Design review of an antibody Fv against a TonB C-terminal domain-containing protein

The starting design was an antibody Fv modelled against a TonB C-terminal domain-containing protein from Myxococcia. All structures and binding effects described here were computed, not measured.

Target sequence: MTPPVLVAGPPLEYTQQALDREVEGVMVVECMVAVDGTVHACRVLKSLPFMDRTVVENLEHRRYKPATLGGKSLDVQYTFTIRLKIPR

Starting design: VH: EVQLVESGGGLVQPGGSLRLSCAASGFTYRRYSMHWVRQAPGKGLEWVAGISENVDETYYADSVKGRFTISADTSKNTAYLQMNSLRAEDTAVYYCARGDVTRPYYLDYWGQGTLVTVSS VL: DIQMTQSPSSLSASVGDRVTITCRASQFVDSKYLAWYQQKPGKAPKLLIYGASSLESGVPSRFSGSGSGTDFTLTISSLQPEDFATYYCQQVWNYPSTFGQGTKVEIK

Structure prediction before any mutation:
């Protein structure tokens, strides 16, 4: 089975609230990656303050080359790990 | 106040390498993405590369992918563009620019540019 | 990649004229991810419009932006002598980010 591969998507943005409060850490979001390469049905498994909606919207705008099994595309539930940091 | 100063441009032979620097003052990189945009003589703007350490991401135009590397040193408040395997079509003025990470890629401040000439 | 095509490539207009520049994307671009820049000869570009229609701080109100989907416009309602410049649209919806080829505006 080959995993989904990112093809395109918009840049991830910090919210002003998260940036002002210097929110950082790891988010974990689980979504469906469909055979048409779209991302939907996201659920946040590990949250960060003020970032959930922005990250989910970013993921839902991405396009993927879909997962394959034996050369055939299929829908998969995929886990996204998003690292957010405020560099020193 | 806010300044971006590019340096490192010059004349280089095809196949050569050059490293551009973008020194920032009046702000720190912790709230900004940094970008390189080039402009060939008499031509339009071409976005080349971007870095956002806030989300640990780097981005490249297809024309430079695999040859150019963007990086940043936040302790020196400086971004870099390492350019390898240079070609004549890379000849351009190279601008660095910043984008607020809450509205990235709206390049709200630009440096003066540094000229790179790739010629035999 | 998303190609951005501007029309016209150049134009001449008189002071006081209404000027309209169009930018067409090869595929959908969310308007939040569309910007316009002004570049005067020998100088770096300057951000004019972000989010397709929002004026950057310090930009005169004669500039306005509109559009959605694949078609975007920049309008100068009453052209001034200082508006002689080249104008670029940029999409930041999908990487790689791309600019239009530019529209040169000449006074007269």
């Amino acid at each position: 089975m080959t995993p989904p591969v990112l093809v395109a998507g918009p840049p991830l943005e910090y919210t002003q609230q998260a940036l002002d409060r210097e929110v950082e850490g790891v988010m974990v979001v689980e979504c469906m990656v469909a055979v048409d390469g779209t991302v939907h049905a996201c659920r946040v498994l590990k949250s960060l303050p003020f970032m959930d909606r922005t990250v989910v919207e970013n993921l839902e705008h991405r396009r993927y080359k879909p997962a394959t099994l034996g050369g055939k595309s299929l829908d998969v539930q995929y886990t996204f790990t998003i690292r957010l940091k405020i560099p020193r | 106040e806010v300044q971006l100063v590019e340096s490192g441009g010059g004349l280089v032979q095809p196949g050569g390498s050059l490293r551009l620097s973008c020194a920032a003052s009046g702000f720190t990189y912790r709230r900004y993405s940094m970008h390189w945009v080039r402009q060939a003589p008499g031509k339009g703007l071409e976005w080349v590369a971007g870095i956002s350490e806030n989300v640990d991401e780097t981005y490249y135009a297809d024309s430079v992918k695999g040859r150019f590397t963007i990086s940043a040193d936040t302790s020196k408040n400086t971004a870099y563009l390492q350019m390898n395997s240079l070609r004549a079509e890379d000849t351009a003025v190279y601008y660095c620019a910043r984008g607020d990470v809450t509205r990235p890629y709206y390049l709200d401040y630009w440096g003066q540019g540094t000229l790179v000439t790739v010629s035999s | 990649d998303i190609q951005m095509t501007q029309s016209p490539s150049s134009l001449s207009a008189s002071v006081g004229d209404r000027v309209t520049i169009t930018c067409r994307a090869s595929q959908f671009v969310d308007s939040k991810y569309l910007a316009w820049y002004q570049q005067k000869p020998g100088k770096a570009p300057k951000l004019l419009i972000y989010g397709a229609s929002s004026l950057e701080s310090g930009v005169p109100s004669r500039f306005s932006g509109s559009g959605s989907g694949t078609d975007f416009t920049l309008t100068i309602s009453s052209l001034q002598p200082e508006d002689f410049a080249t104008y670029y649209c940029q999409q930041v919806w999908n990487y790689p980010s791309t600019f239009g080829q530019g529209t040169k505006v000449e006074i007269k």

Numbering is sequential along each chain. The light-chain loops and CDR-H3 lay along the target from A8 to Y14, a stretch that includes P10 and P11. CDR-H2 paired with the backbone of target K85, while heavy-chain R30 and R31 formed salt bridges with target E22 and D20.

Variant 1. The replacement was Y to F at light-chain position 95, in CDR-L3, where the tyrosine rested on target P11. With this change, predicted binding improved, and the variant became the running best. The phenylalanine kept the proline contact, suggesting that it needed no hydroxyl. Hydrogen bonds to target L12, E13 and R88 appeared elsewhere, so the gain may have been indirect.

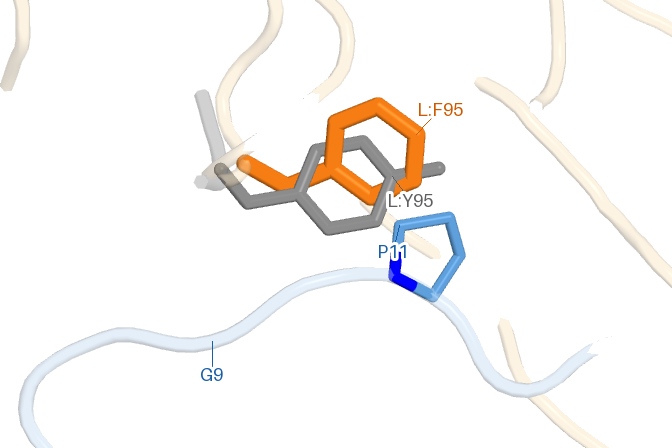
Y to F at light-chain 95, with the old side chain gray, the new one orange, and target G9 and P11 blue. Here and below, any dashes link polar atoms that lie close in one sampled model; the discussion ignores those that don't recur across predictions.

Variant 2. The change was Y to E at heavy-chain position 59, a CDR-H2 residue that only grazed target P11 and L12. The predicted hold on the target was far looser. The variant could not be placed reliably. A carboxylate may have suited this nonpolar patch poorly, or the ring may have supported neighbouring loops.

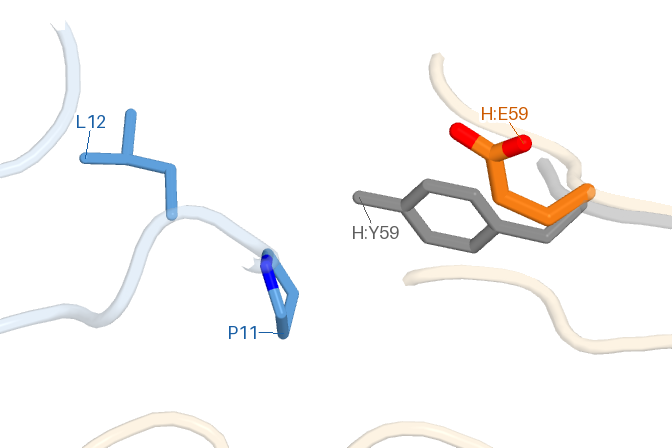
Y to E at heavy-chain 59, laid onto the earlier pose near target P11 and L12.

Variant 3. This combined T to S at heavy-chain position 102 with Y to H at light-chain 33 and F to I at light-chain 95. The CDR-H3 threonine had touched target Y14, Q16 and L19, the CDR-L1 tyrosine P10 and E13, and the phenylalanine P11. The set left predicted affinity about as it was and was not kept. Serine and histidine retained hydrogen bonds to target Q16 and E13, respectively, but lost their predecessors' packing. Isoleucine stayed on target P11 and added a backbone hydrogen bond with G9, so gains and losses may have cancelled.

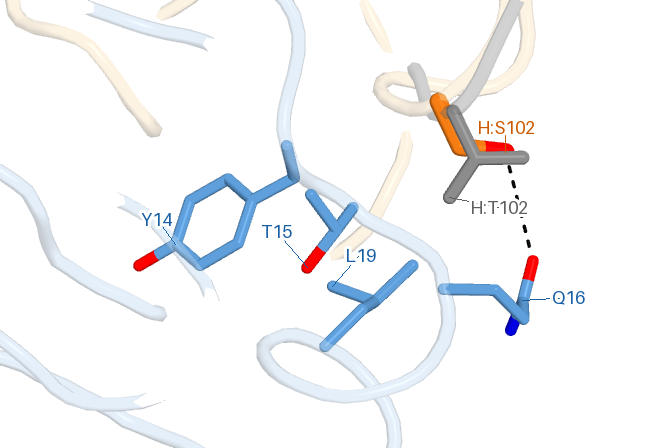
T to S at heavy-chain 102, with target Y14, Q16 and L19.

Variant 4. The replacements were Y to L at heavy-chain position 59, P to I at heavy-chain 104 and F to L at light-chain 95. The tyrosine had brushed target P11 and L12, the CDR-H3 proline had lain against E13, and the phenylalanine against P11. Due to these changes, the modelled interaction was severely undermined. No dependable pose emerged, and the loss could not be assigned to any one replacement.

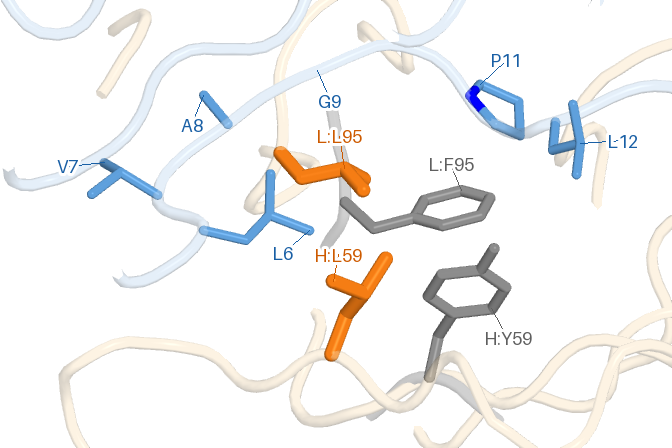
F to L at light-chain 95 and Y to L at heavy-chain 59, with target L6 to G9, P11 and L12.

Variant 5. T to I at heavy-chain position 102 replaced a residue that nestled among target Y14, Q16 and L19 and hydrogen-bonded to Q16. Predicted binding strength seemed far lower than for the running best. The complex had no trustworthy geometry. Isoleucine is branched like threonine but larger and without a hydroxyl, so crowding or lost polarity were both plausible causes.

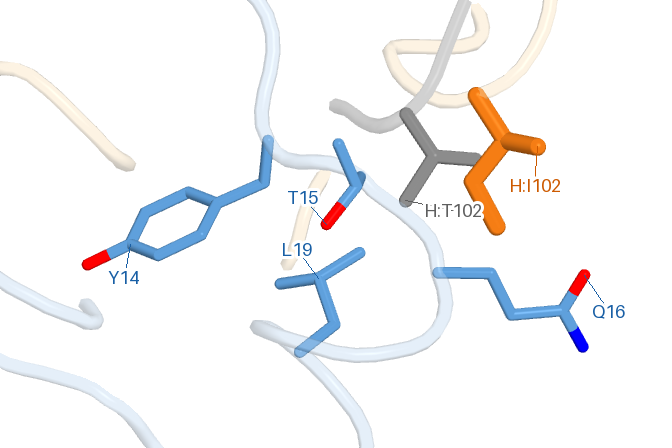
T to I at heavy-chain 102, with target Y14, Q16 and L19.

Variant 6. This variant carried V to L at heavy-chain position 55, in CDR-H2, where the valine sat against target L12. The prediction was greatly reduced binding. No credible pose was found. Since both side chains are nonpolar, the likelier problem was leucine's extra length or different branching.

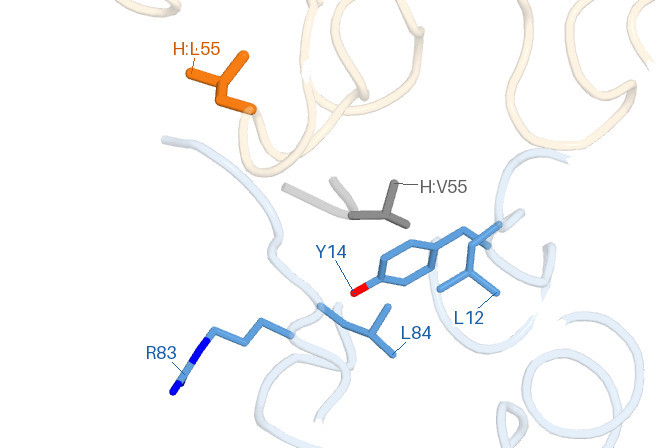
V to L at heavy-chain 55, laid onto the earlier pose near target L12, Y14, R83 and L84.

Variant 7. The heavy-chain replacements were R to F at position 31, M to I at 34 and N to S at 54. In CDR-H1, the arginine had touched target L19 and the methionine had made no lasting contact. The CDR-H2 asparagine had leaned on target Y14 and bonded to the K85 backbone through both its backbone and its side chain. With these replacements, predicted binding weakened. Phenylalanine still met target L19, isoleucine stayed off the interface, and serine lost only the side-chain bond. That loss or the removal of arginine's charge may have contributed, but neither was isolated.

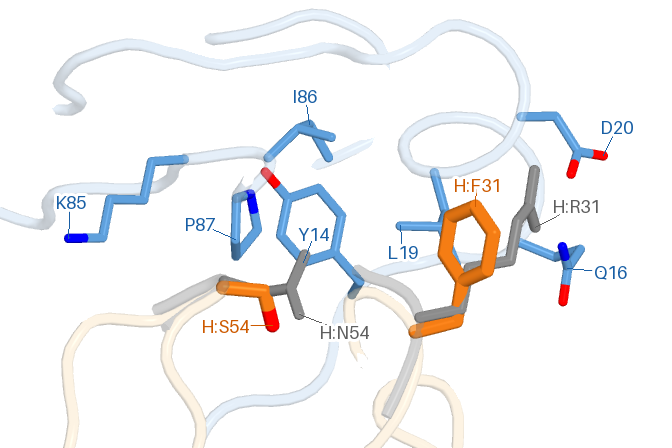
N to S at heavy-chain 54 and R to F at heavy-chain 31, with target Y14, L19, D20 and K85.

Variant 8. The change was T to L at heavy-chain position 102, again removing the threonine beside target Y14, Q16 and L19. The computed hold on the target was much looser. As with isoleucine, no reliable placement resulted. Because serine had been tolerated in variant 3, the site appeared to prefer a small, hydroxyl-bearing residue.

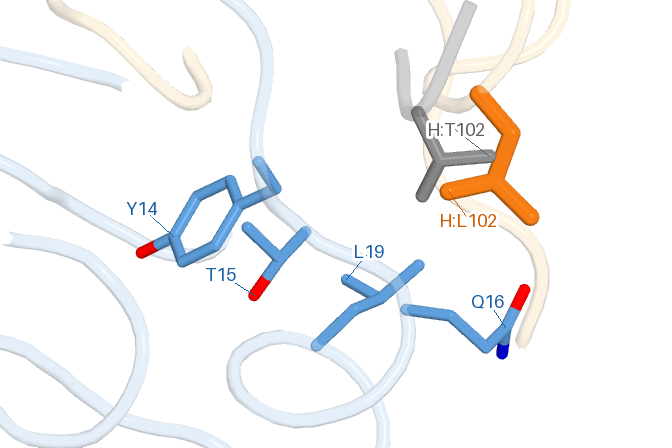
T to L at heavy-chain 102, with target Y14, Q16 and L19.

Variant 9. This combined S to I at heavy-chain position 52, P to S at heavy-chain 104 and F back to Y at light-chain 95. The CDR-H2 serine had lacked a consistent contact, while the proline had touched target E13 and the phenylalanine P11. The set improved predicted affinity and became the running best. Isoleucine and the restored tyrosine both met target P11, and the new serine hydrogen-bonded to E13 through its backbone and side chain. Heavy-chain Y105 also settled against target L12 and E13. Nonpolar cover for the proline and donors for the glutamate probably helped, though their shares were unknown.

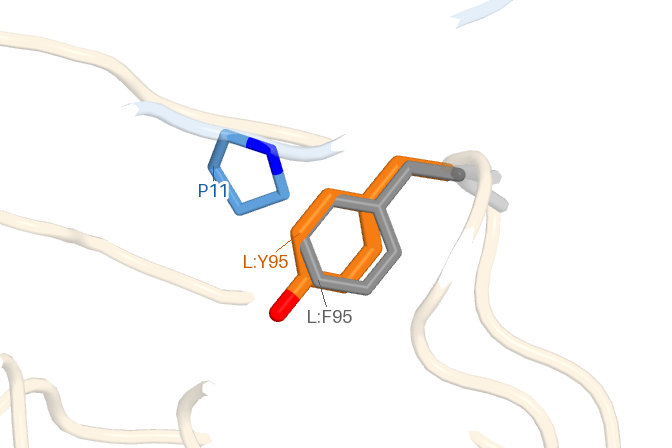
F to Y at light-chain 95, with target P11.

Variant 10. N to T at heavy-chain position 54, beside target Y14, K85 and P87, came with light-chain replacements of Y to S at 33, N to R at 94 and Y to R at 95. The first light-chain residue had contacted target P10 and E13, the second A8 and G9, and the third P11. Due to this set, the predicted interaction was undermined. Threonine lost the side-chain bond to target K85, and serine held no stable contact. Light-chain R94 lost the bond to target G9, and light-chain R95 only skimmed target G9 and P11. Thinner light-chain coverage was a likely contributor.

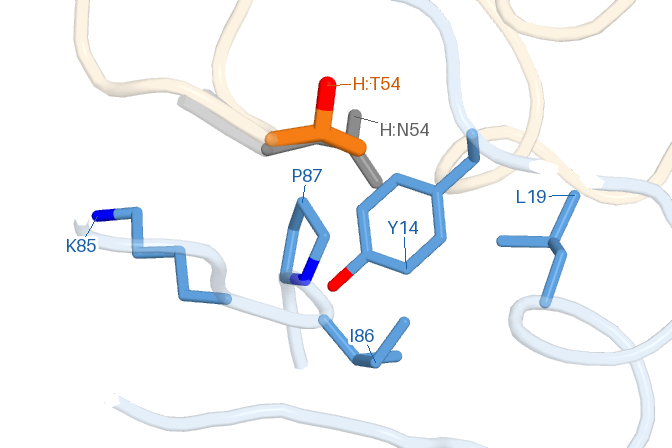
N to T at heavy-chain 54, with target Y14, K85 and P87.

Variant 11. Y to L at heavy-chain position 105 removed a CDR-H3 tyrosine that spanned target P11, L12 and E13 and hydrogen-bonded to the L12 backbone. Modelled binding strength seemed lower than for the running best. Leucine reached only target P11, and heavy-chain I52 and Y59 lost their packing against that proline. The broad ring and its hydroxyl apparently did work that a smaller aliphatic group could not.

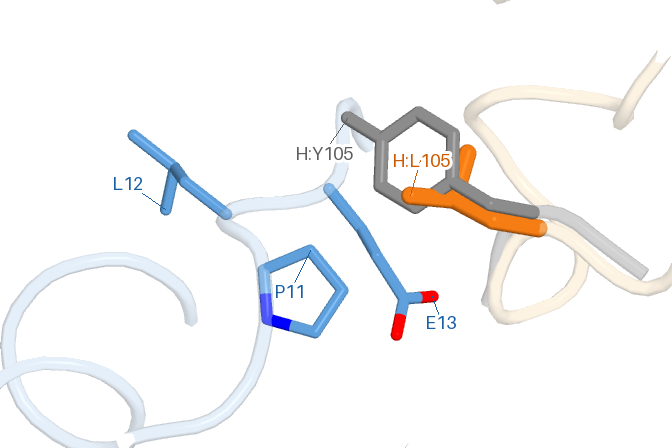
Y to L at heavy-chain 105, with target P11, L12 and E13.

Variant 12. This variant carried N to D at heavy-chain position 54, where asparagine touched target Y14 and P87 and bonded to the K85 backbone. The prediction was sharply reduced binding. Aspartate kept the packing and backbone pairing but lost the side-chain hydrogen bond. As the two residues are nearly the same shape, the likely cost was a negative charge, unable to donate a hydrogen bond, close to the target backbone.

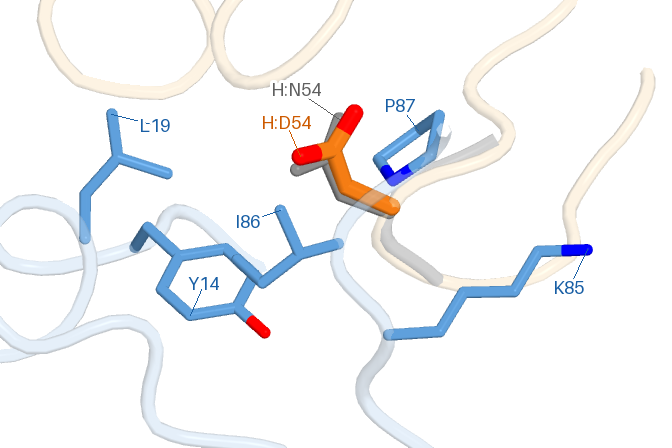
N to D at heavy-chain 54, with target Y14, K85 and P87.

Variant 13. The heavy-chain replacements were R to N at position 30, which had contacted target E22 and I86, and N to Q at 54, beside target Y14, K85 and P87. The light-chain replacements were Y to W at 33, beside target P10 and E13, and Y to V at 95, on target P11. With these together, predicted binding improved, giving a new running best. Tryptophan gave up a hydrogen bond but spread across target P10, P11 and E13. Valine kept the proline contact and paired with the backbone of target G9, as the similarly branched isoleucine had. These gains may have outweighed losing the salt bridge to target E22 and the side-chain bond to K85, but no replacement was tested alone.

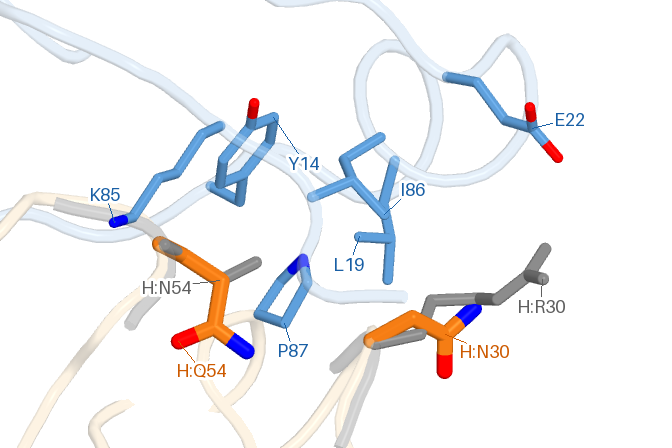
N to Q at heavy-chain 54 and R to N at heavy-chain 30, with target Y14, E22, K85, I86 and P87.

Variant 14. The heavy-chain replacements were R to V at position 31, V to G at 101 and T to S at 102, joined by N to T at light-chain 94. The arginine had contacted target Q16 and L19, the valine and threonine Y14, and the asparagine A8 and G9. The predicted hold on the target was far looser. Without a dependable pose, the cause stayed unclear, although glycine may have loosened the loop that paired with the backbone of target Y14.

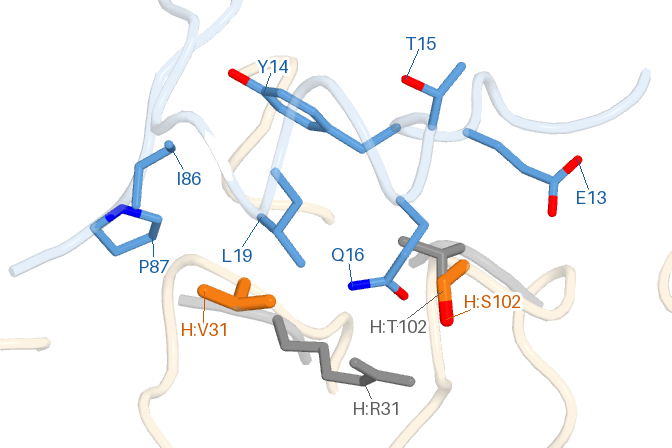
T to S at heavy-chain 102 and R to V at heavy-chain 31, laid onto the earlier pose near target Y14, Q16 and L19.

Variant 15. S to D at heavy-chain position 104 replaced the serine that hydrogen-bonded to target E13. This greatly weakened predicted affinity. Aspartate kept the bond made by its backbone but put its carboxylate near the glutamate's. Target E13 also lost its salt bridge with light-chain K32 and its packing with light-chain W33, consistent with charge repulsion disturbing the whole site.

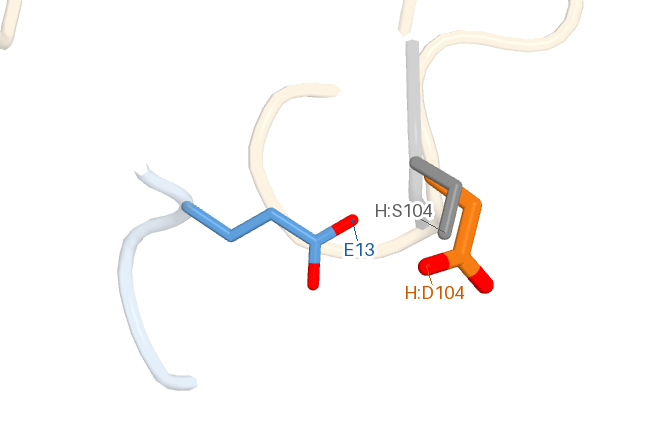
S to D at heavy-chain 104, with target E13.

The best design overall was variant 13, which had a confidently modelled interface and was predicted to bind far better than the start. It carried forward heavy-chain N30, I52, Q54 and S104, and light-chain W33 and V95.

Final design: VH: EVQLVESGGGLVQPGGSLRLSCAASGFTYNRYSMHWVRQAPGKGLEWVAGIIEQVDETYYADSVKGRFTISADTSKNTAYLQMNSLRAEDTAVYYCARGDVTRSYYLDYWGQGTLVTVSS VL: DIQMTQSPSSLSASVGDRVTITCRASQFVDSKWLAWYQQKPGKAPKLLIYGASSLESGVPSRFSGSGSGTDFTLTISSLQPEDFATYYCQQVWNVPSTFGQGTKVEIK

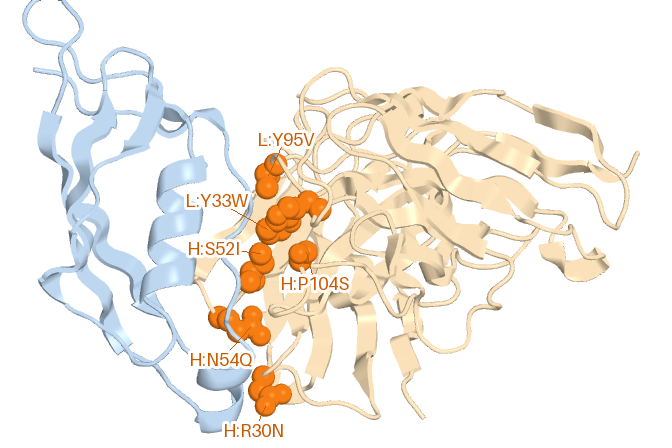
The final complex, with the target pale blue, the binder pale orange, and side chains that differ from the start as orange spheres.

The predictions favored a binder that covered target P10 to L12 with nonpolar surface and hydrogen-bonded to the backbone at target G9, L12, Y14 and K85. The preferred cover was tyrosine at heavy-chain 59 and 105, valine at heavy-chain 55, a large aromatic at light-chain 33 and a hydrophobic residue such as valine at light-chain 95. Target E13 was best met by donors and positive charge, as from heavy-chain S104 and light-chain K32. Around target Y14, the models favored a neutral amide at heavy-chain 54 and a small hydroxyl-bearing residue at heavy-chain 102. They disfavored acidic residues at heavy-chain 54, 59 and 104, leucine at heavy-chain 55 or 105, and larger aliphatic side chains at heavy-chain 102.